# Minibinder interactions with ThiS

The target was the thiamine biosynthesis protein ThiS, from Bacillaceae.

Target sequence: MMIQLNGRKITVDNGITTVQKLLEAYQLDNRIVIVEKNKEIIDKSNYTDEQLQENDVVELVHFVGGG

Starting minibinder: SNGIVTIELKGDVKAAMQALADFFDKYEDKFERNPNIAVKFFKELMRKFYKKVFRELEKEGEIELPEDFDIDEILKNYEDLKNLMKIIKRYVAQ

The two are predicted to dock like this:
Amino acid sequence: MMIQLNGRKITVDNGITTVQKLLEAYQLDNRIVIVEKNKEIIDKSNYTDEQLQENDVVELVHFVGGG
Amino acid sequence: SNGIVTIELKGDVKAAMQALADFFDKYEDKFERNPNIAVKFFKELMRKFYKKVFRELEKEGEIELPEDFDIDEILKNYEDLKNLMKIIKRYVAQ
Repeated sequence: MMIQLNGRKITVDNGITTVQKLLEAYQLDNRIVIVEKNKEIIDKSNYTDEQLQENDVVELVHFVGGG
Repeated sequence: SNGIVTIELKGDVKAAMQALADFFDKYEDKFERNPNIAVKFFKELMRKFYKKVFRELEKEGEIELPEDFDIDEILKNYEDLKNLMKIIKRYVAQ
């Protein structure tokens, strides 16, 4: 499956079917993030139910502290 | 650097405040459509990093905080979040 992630077209594994699984694949599932899919912010409570589809436009913004 | 946008909240507290304000401004129209999401997100973010931000603002006289303040009392709703961002923008513009 192909999606656009942060302005780049990428191929995701067929098992990566939800926003939650996408975050897990990038090791961001335990991090503070904002997820936007197709110009809409996805609430954290919906990550496991929010499906990924071919040509979805996704933005992931990750927040880090430096110690 | 795999294309993920990363915002660093480290080092200079004023630089971290600037990054927060810039991020809020970039997403403001989407936050206005989803105000409860914005409040929930910024509570989580401030809870993890708030001592640096709130301590600096308090030290400079921009806010007054009780010793054991609760972020839920500071950010009750989206208007509180907007007011906090205005305070941060004013402070970093000095």

All structures and outcomes here come from computational prediction and scoring of the interface, not from measurement.

## Helix 2 against the target's sheet

F41L was predicted to destabilize the complex relative to the starting design. In the binder's second helix, Phe41 had rested on the target's Ile32, Val33, Ile34 and Phe63. The leucine variant could not be placed reliably, but a smaller side chain probably covered this broad hydrophobic patch less well.

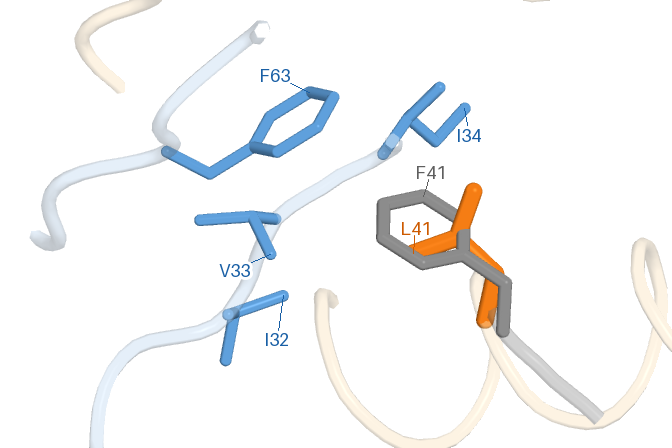
F41L beside target Ile32, Val33, Ile34 and Phe63, with the old side chain in gray, the new one in orange and target residues in blue. Each close-up shows one of several predicted models, with close polar atoms joined by dashes; the description keeps to bonds found in a majority of the models.

With I37E, the modelled interaction got weaker. Binder Ile37, a turn earlier in the same helix, had lain against target Ile41 and Asp43. This variant also lacked a dependable pose, though a carboxylate would plausibly suit neither a hydrophobic neighbour nor an acidic one.

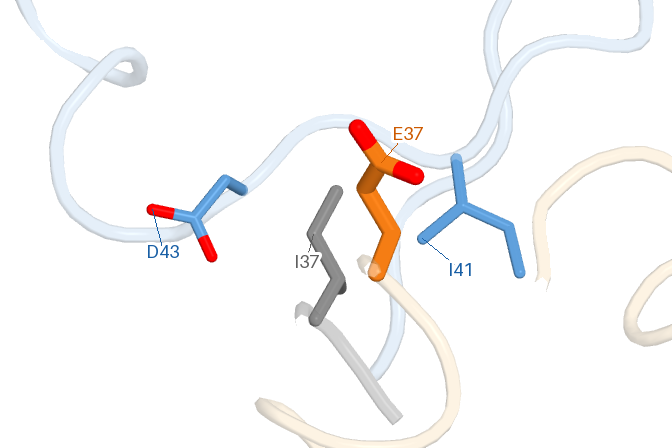
I37E with target Ile41 and Asp43.

## The paired strand and the target's tail

T6I was level with the starting design by the score and was not kept. Position 6 lies in the binder strand that pairs with the target's last strand, and both threonine and isoleucine touched target Val64. Binder Phe49 picked up contacts with target Ile32 and Phe63, to no apparent benefit.

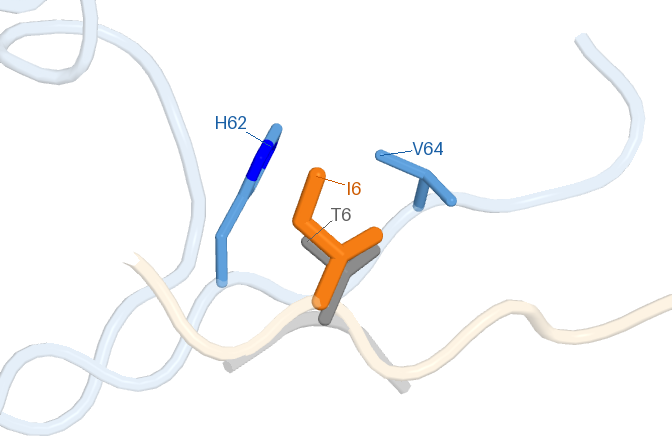
T6I with target His62 and Val64.

K10S was predicted to stabilize the complex and became the best design so far. In the loop after the binder strand, Lys10 had touched target Gly66, whereas serine sat against Gly65. A small residue may fit more easily beside this glycine tail, which offers no acidic side chain to a lysine.

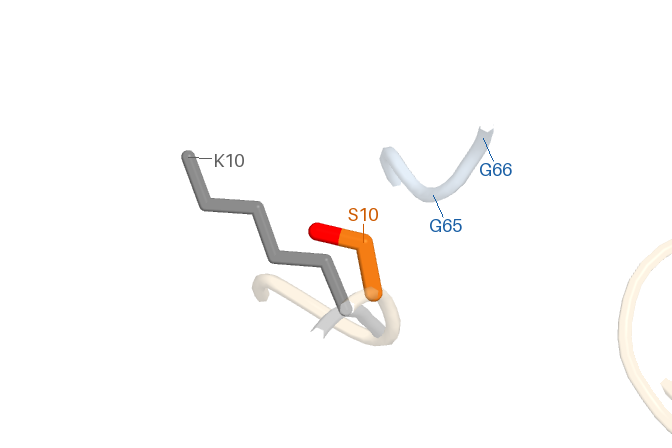
K10S with target Gly65 and Gly66.

F49Q, made on the K10S design, was inferior by the score. Phe49 in binder helix 2 had covered target Ile32, Val64 and Gly65. Glutamine retained Gly65 and hydrogen-bonded to the Gly66 backbone, but left both hydrophobic residues. Binder Ser10 also lost Gly65, and binder Arg33 lost its hydrogen bond to the backbone of target Lys39. The new polar bond apparently could not repay these losses.

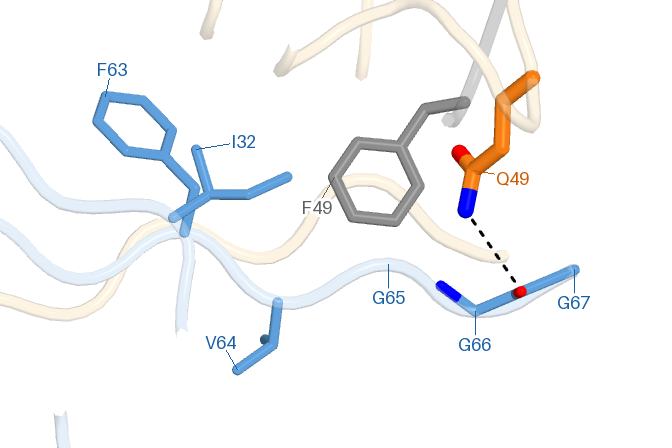
F49Q with target Ile32 and the stretch from Phe63 to Gly67.

The modelled interaction got weaker with T6Q/L45V. Binder Gln6 only grazed target His62 and Val64, where threonine had packed against Val64. In helix 2, Leu45 had spanned target Ile32 and Phe63, but the shorter valine reached only Phe63. Binder Phe23 gained target Val61, while the Arg33 backbone bond disappeared. Thinner packing was a likely cause, though neither mutation could be singled out.

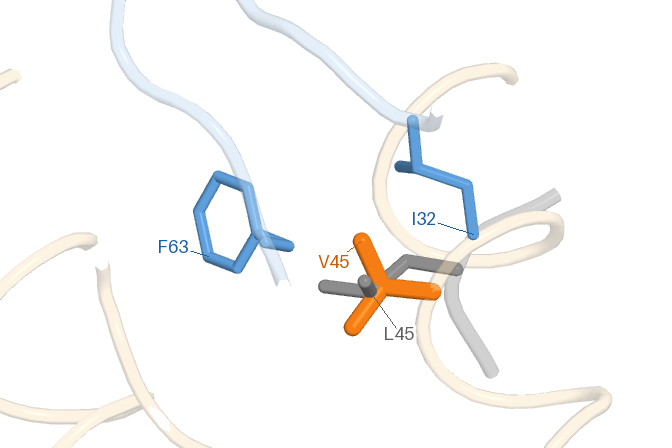
L45V with target Ile32 and Phe63.

E8D was superior by the score and joined K10S in the best design so far. Both acids, at the end of the binder strand, touched target Val64. Elsewhere, binder Tyr27 gained contact with target Val61, and binder Phe49 with Gly66. The shorter side chain may have let the binder settle closer, since its own contact did not explain the gain.

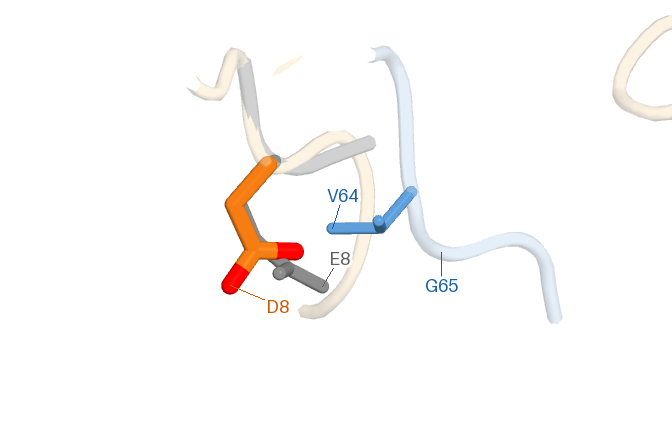
E8D with target Val64 and Gly65.

## The helical face and the strand's end

K30R left the modelled interaction essentially unchanged and was set aside. In binder helix 1, Lys30 had formed a salt bridge with target Glu36 and lain against Lys39 and Ile41. Arginine preserved the bridge and the Ile41 contact, so the positive residues seemed interchangeable here.

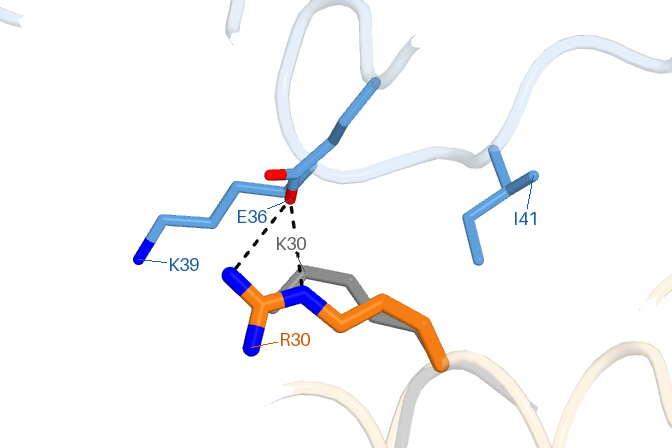
K30R with target Glu36, Lys39 and Ile41.

D8L was predicted to destabilize the complex severely. Binder Asp8 had touched target Val64, which might seem a good partner for leucine, yet the variant had no trustworthy pose. With glutamate tolerated and aspartate preferred, the end of the strand may need a polar or acidic residue, for reasons the contacts did not reveal.

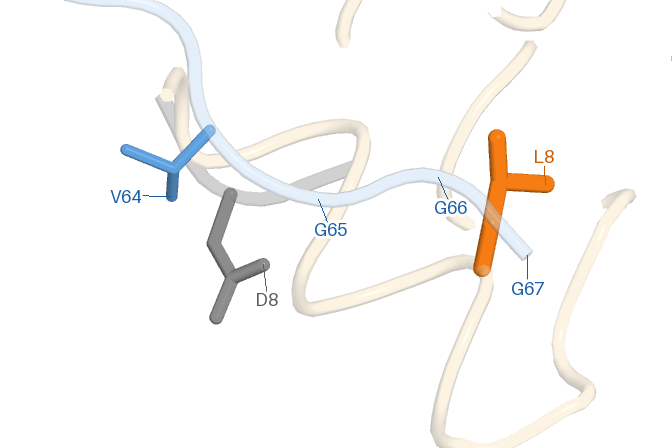
D8L laid onto the earlier design's pose, with target Val64, Gly65, Gly66 and Gly67.

I37W was far inferior by the score. Binder Ile37 had touched only target Asp43 in the best design so far, while tryptophan also reached Ile34 and Ile41 and hydrogen-bonded to Asp43. However, binder Lys30 and Phe31 both lost target Ile41, with Phe31 moving to Ile34, and the Arg33 backbone bond broke. The bulky ring probably displaced its neighbours. Taken with I37E, this suggested a site suited to a modest, uncharged side chain.

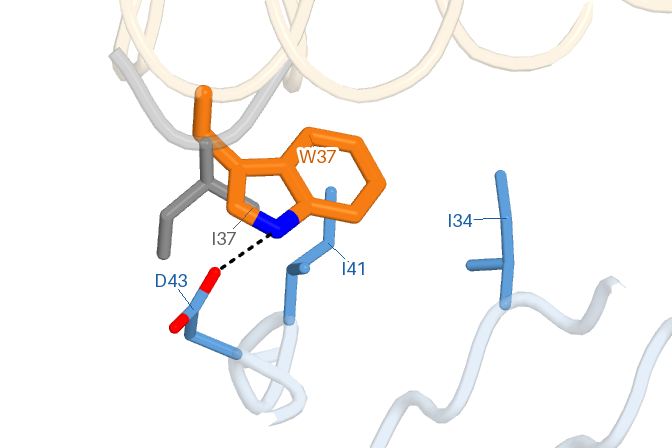
I37W with target Ile34, Ile41 and Asp43.

T6I, now on the K10S/E8D background, was predicted neither to stabilize nor to destabilize the complex and was not retained. Isoleucine again matched threonine's contact with target Val64, and binder Asn2 came to touch target Tyr26. Either β-branched residue appeared to serve, consistent with their general preference for strands.

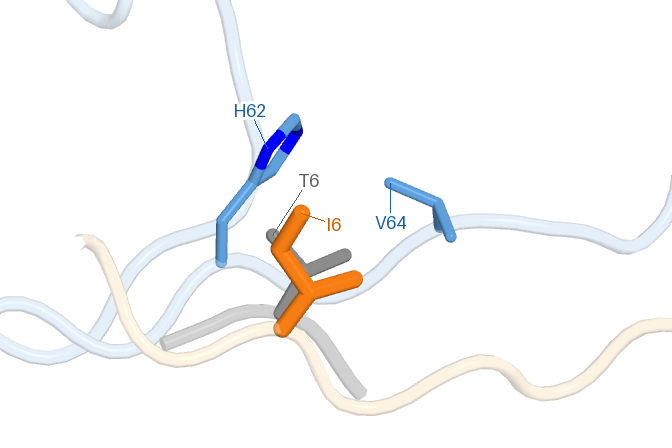
T6I with target His62 and Val64.

The modelled interaction got much weaker with L9V. Just past the binder strand, valine maintained leucine's backbone hydrogen bond with target Val64 and added a contact with Gly65. Farther away, binder Tyr27 lost target Val61, binder Lys48 lost target Ile32, and the Arg33 backbone bond went. Such scattered losses suggested that Leu9 helped position the binder's helices against its strand.

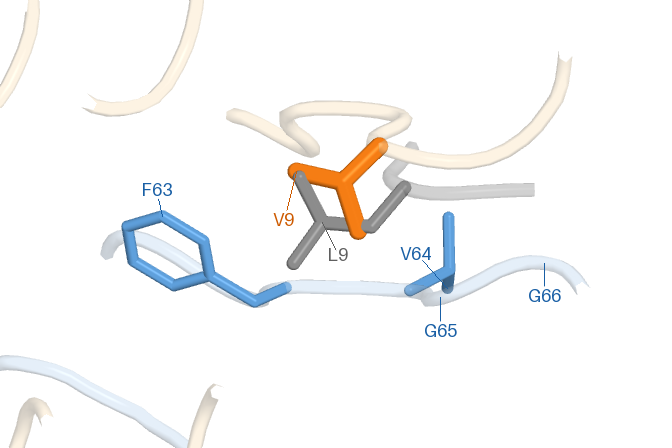
L9V with target Phe63, Val64, Gly65 and Gly66.

Y27W/F41Y was predicted to destabilize the complex. In binder helix 1, Tyr27 had hydrogen-bonded to target Glu59 and touched Val61. Tryptophan gave up that bond while spreading over target Ile34, Glu36, Ile41, Glu59 and Val61. Binder Tyr41 held phenylalanine's contacts and added target Val33. Despite other gains, including a salt bridge from binder Arg33 to target Glu36, binder Val5 lost its backbone bond with target Leu60, and Phe49 left Val64. The added bulk may have strained the strand pairing, but the two mutations' effects could not be separated.

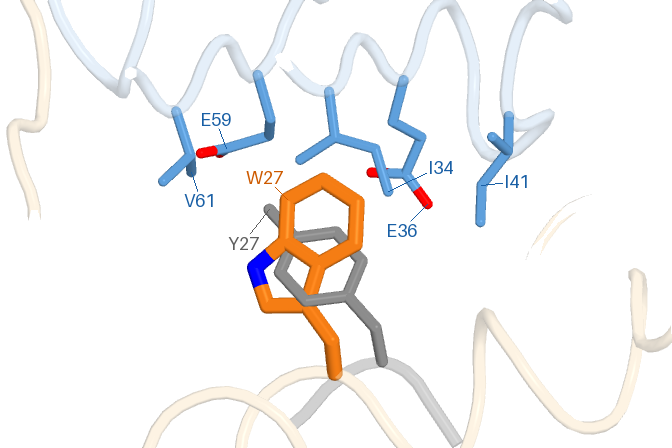
Y27W with target Ile34, Glu36, Ile41, Glu59 and Val61.

## The N-terminal loop, charged rim and hydrophobic centre

By the score, I4R was greatly inferior. Ile4, in the binder's N-terminal loop, had nestled among target Tyr26, Leu28 and Leu60. Arginine merely brushed these residues, along with Asn6 and His62, and binder Phe49 lost target Gly66. A long, charged side chain was probably unable to replace a compact hydrophobic anchor.

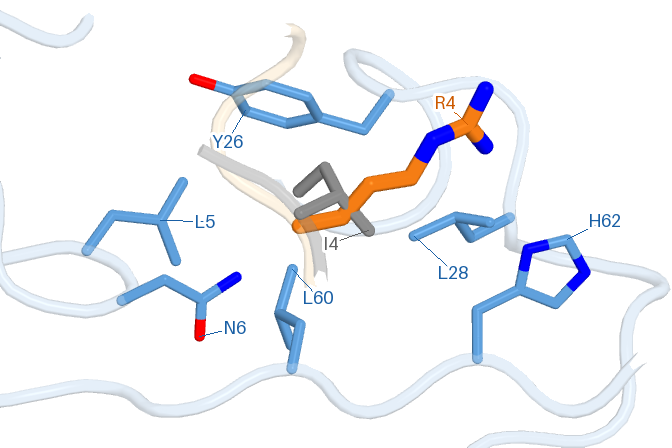
I4R with target Leu5, Asn6, Tyr26, Leu28, Leu60 and His62.

With K30E/R33Q, the modelled interaction stayed about the same, and the pair was dropped. Binder Glu30 traded lysine's salt bridge to target Glu36 for one to Lys39, while remaining near the like charge of Glu36. Binder Gln33 made no lasting contact, giving up arginine's bridge to target Glu40 and its bond to the Lys39 backbone. These exposed polar links may have contributed little, or been offset by new packing of binder Tyr27 on target Glu36 and binder Ile37 on target Ile41.

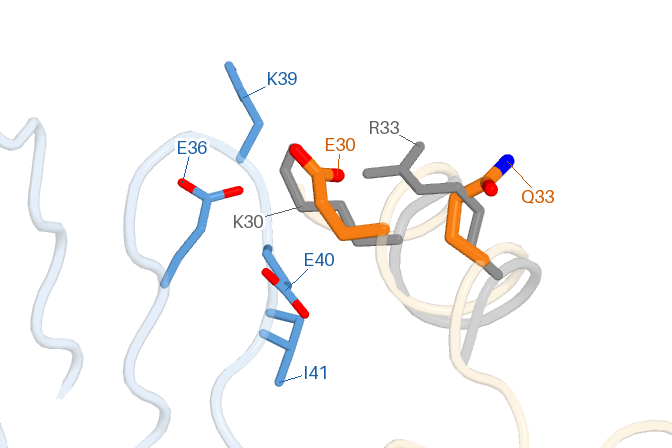
K30E/R33Q with target Glu36, Lys39, Glu40 and Ile41.

K40N tied with the best design so far by the score and was not carried forward. Lys40 in binder helix 2 had formed a salt bridge with target Asp43. Asparagine found no steady partner, although binder Ile37 gained target Ile41. This bridge also looked dispensable, perhaps because water competes well for surface charges.

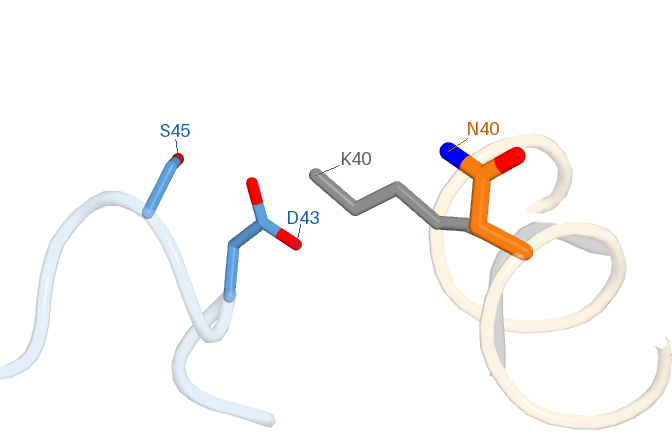
K40N with target Asp43 and Ser45.

L45F was predicted to destabilize the complex substantially. Phenylalanine touched target Ile32 and Phe63, just as binder Leu45 had, but nearby binder Phe49 lost target Val64. The ring may have crowded a space that leucine already filled.

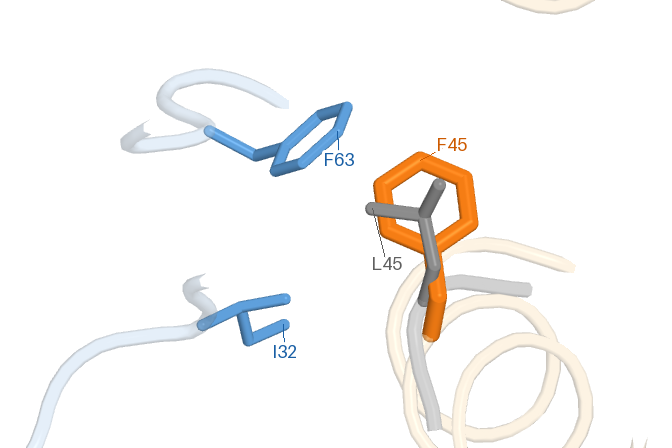
L45F with target Ile32 and Phe63.

The modelled interaction got stronger with N34R/I71V, and both mutations were kept. In the loop between binder helices 1 and 2, Asn34 had hardly reached target Glu40, whereas arginine formed a salt bridge with it. Binder position 71 had no steady target contact as either isoleucine or valine, and binder Asn2 gained target Tyr26. The new bridge was the most visible explanation, but an indirect effect of Val71 could not be excluded.

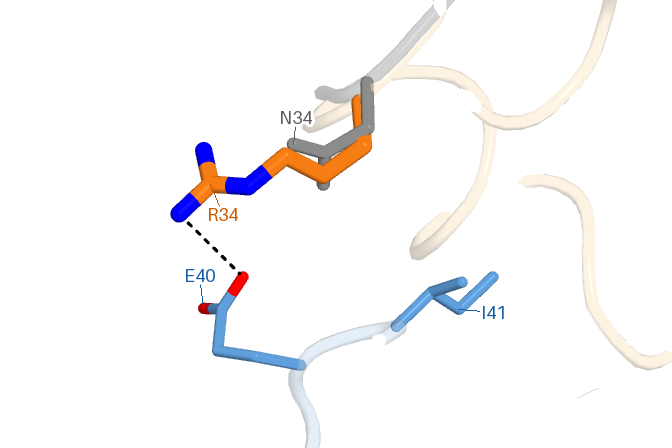
N34R with target Glu40 and Ile41.

## The whole complex

The best design overall carried E8D/K10S/N34R/I71V. It was far superior to the starting design by the score, and its interface was predicted with confidence.

Final minibinder: SNGIVTIDLSGDVKAAMQALADFFDKYEDKFERRPNIAVKFFKELMRKFYKKVFRELEKEGEIELPEDFDVDEILKNYEDLKNLMKIIKRYVAQ

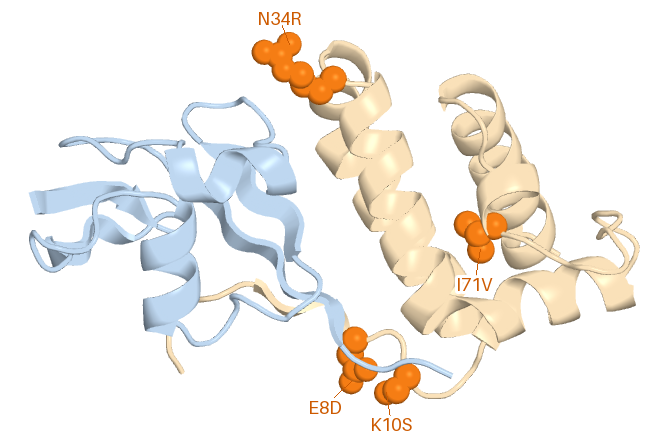
The final complex, with the target in pale blue, the binder in pale orange and the side chains that differ from the start as orange spheres.

## What ThiS wants from a binder

The predictions favored a binder that paired Val5, Ile7 and Leu9 through their backbones with target Leu60, His62 and Val64, with hydrophobic side chains of the right size around that pairing. Binder Ile4 anchored one end against target Tyr26, Leu28 and Leu60. Binder Phe23, Phe41, Leu45 and Phe49 covered the surface formed by target Ile32, Ile34, Val61, Phe63 and Val64, with Tyr27 alongside.

Near the target's glycine tail, the predictions favored short polar residues, aspartate at binder position 8 and serine at 10, with leucine between them. Position 6 accepted threonine or isoleucine. The charged rim tolerated changes at binder positions 30, 33 and 40, and arginine at 34, facing target Glu40, was part of a favorable pair of mutations.

The predictions argued against charge at binder positions 4 and 37, leucine at 8 or 41, valine at 9, glutamine at 49 and aromatic bulk at 37 or 45. Extra contacts from a larger side chain tended not to help when neighbouring residues lost their hold on the target.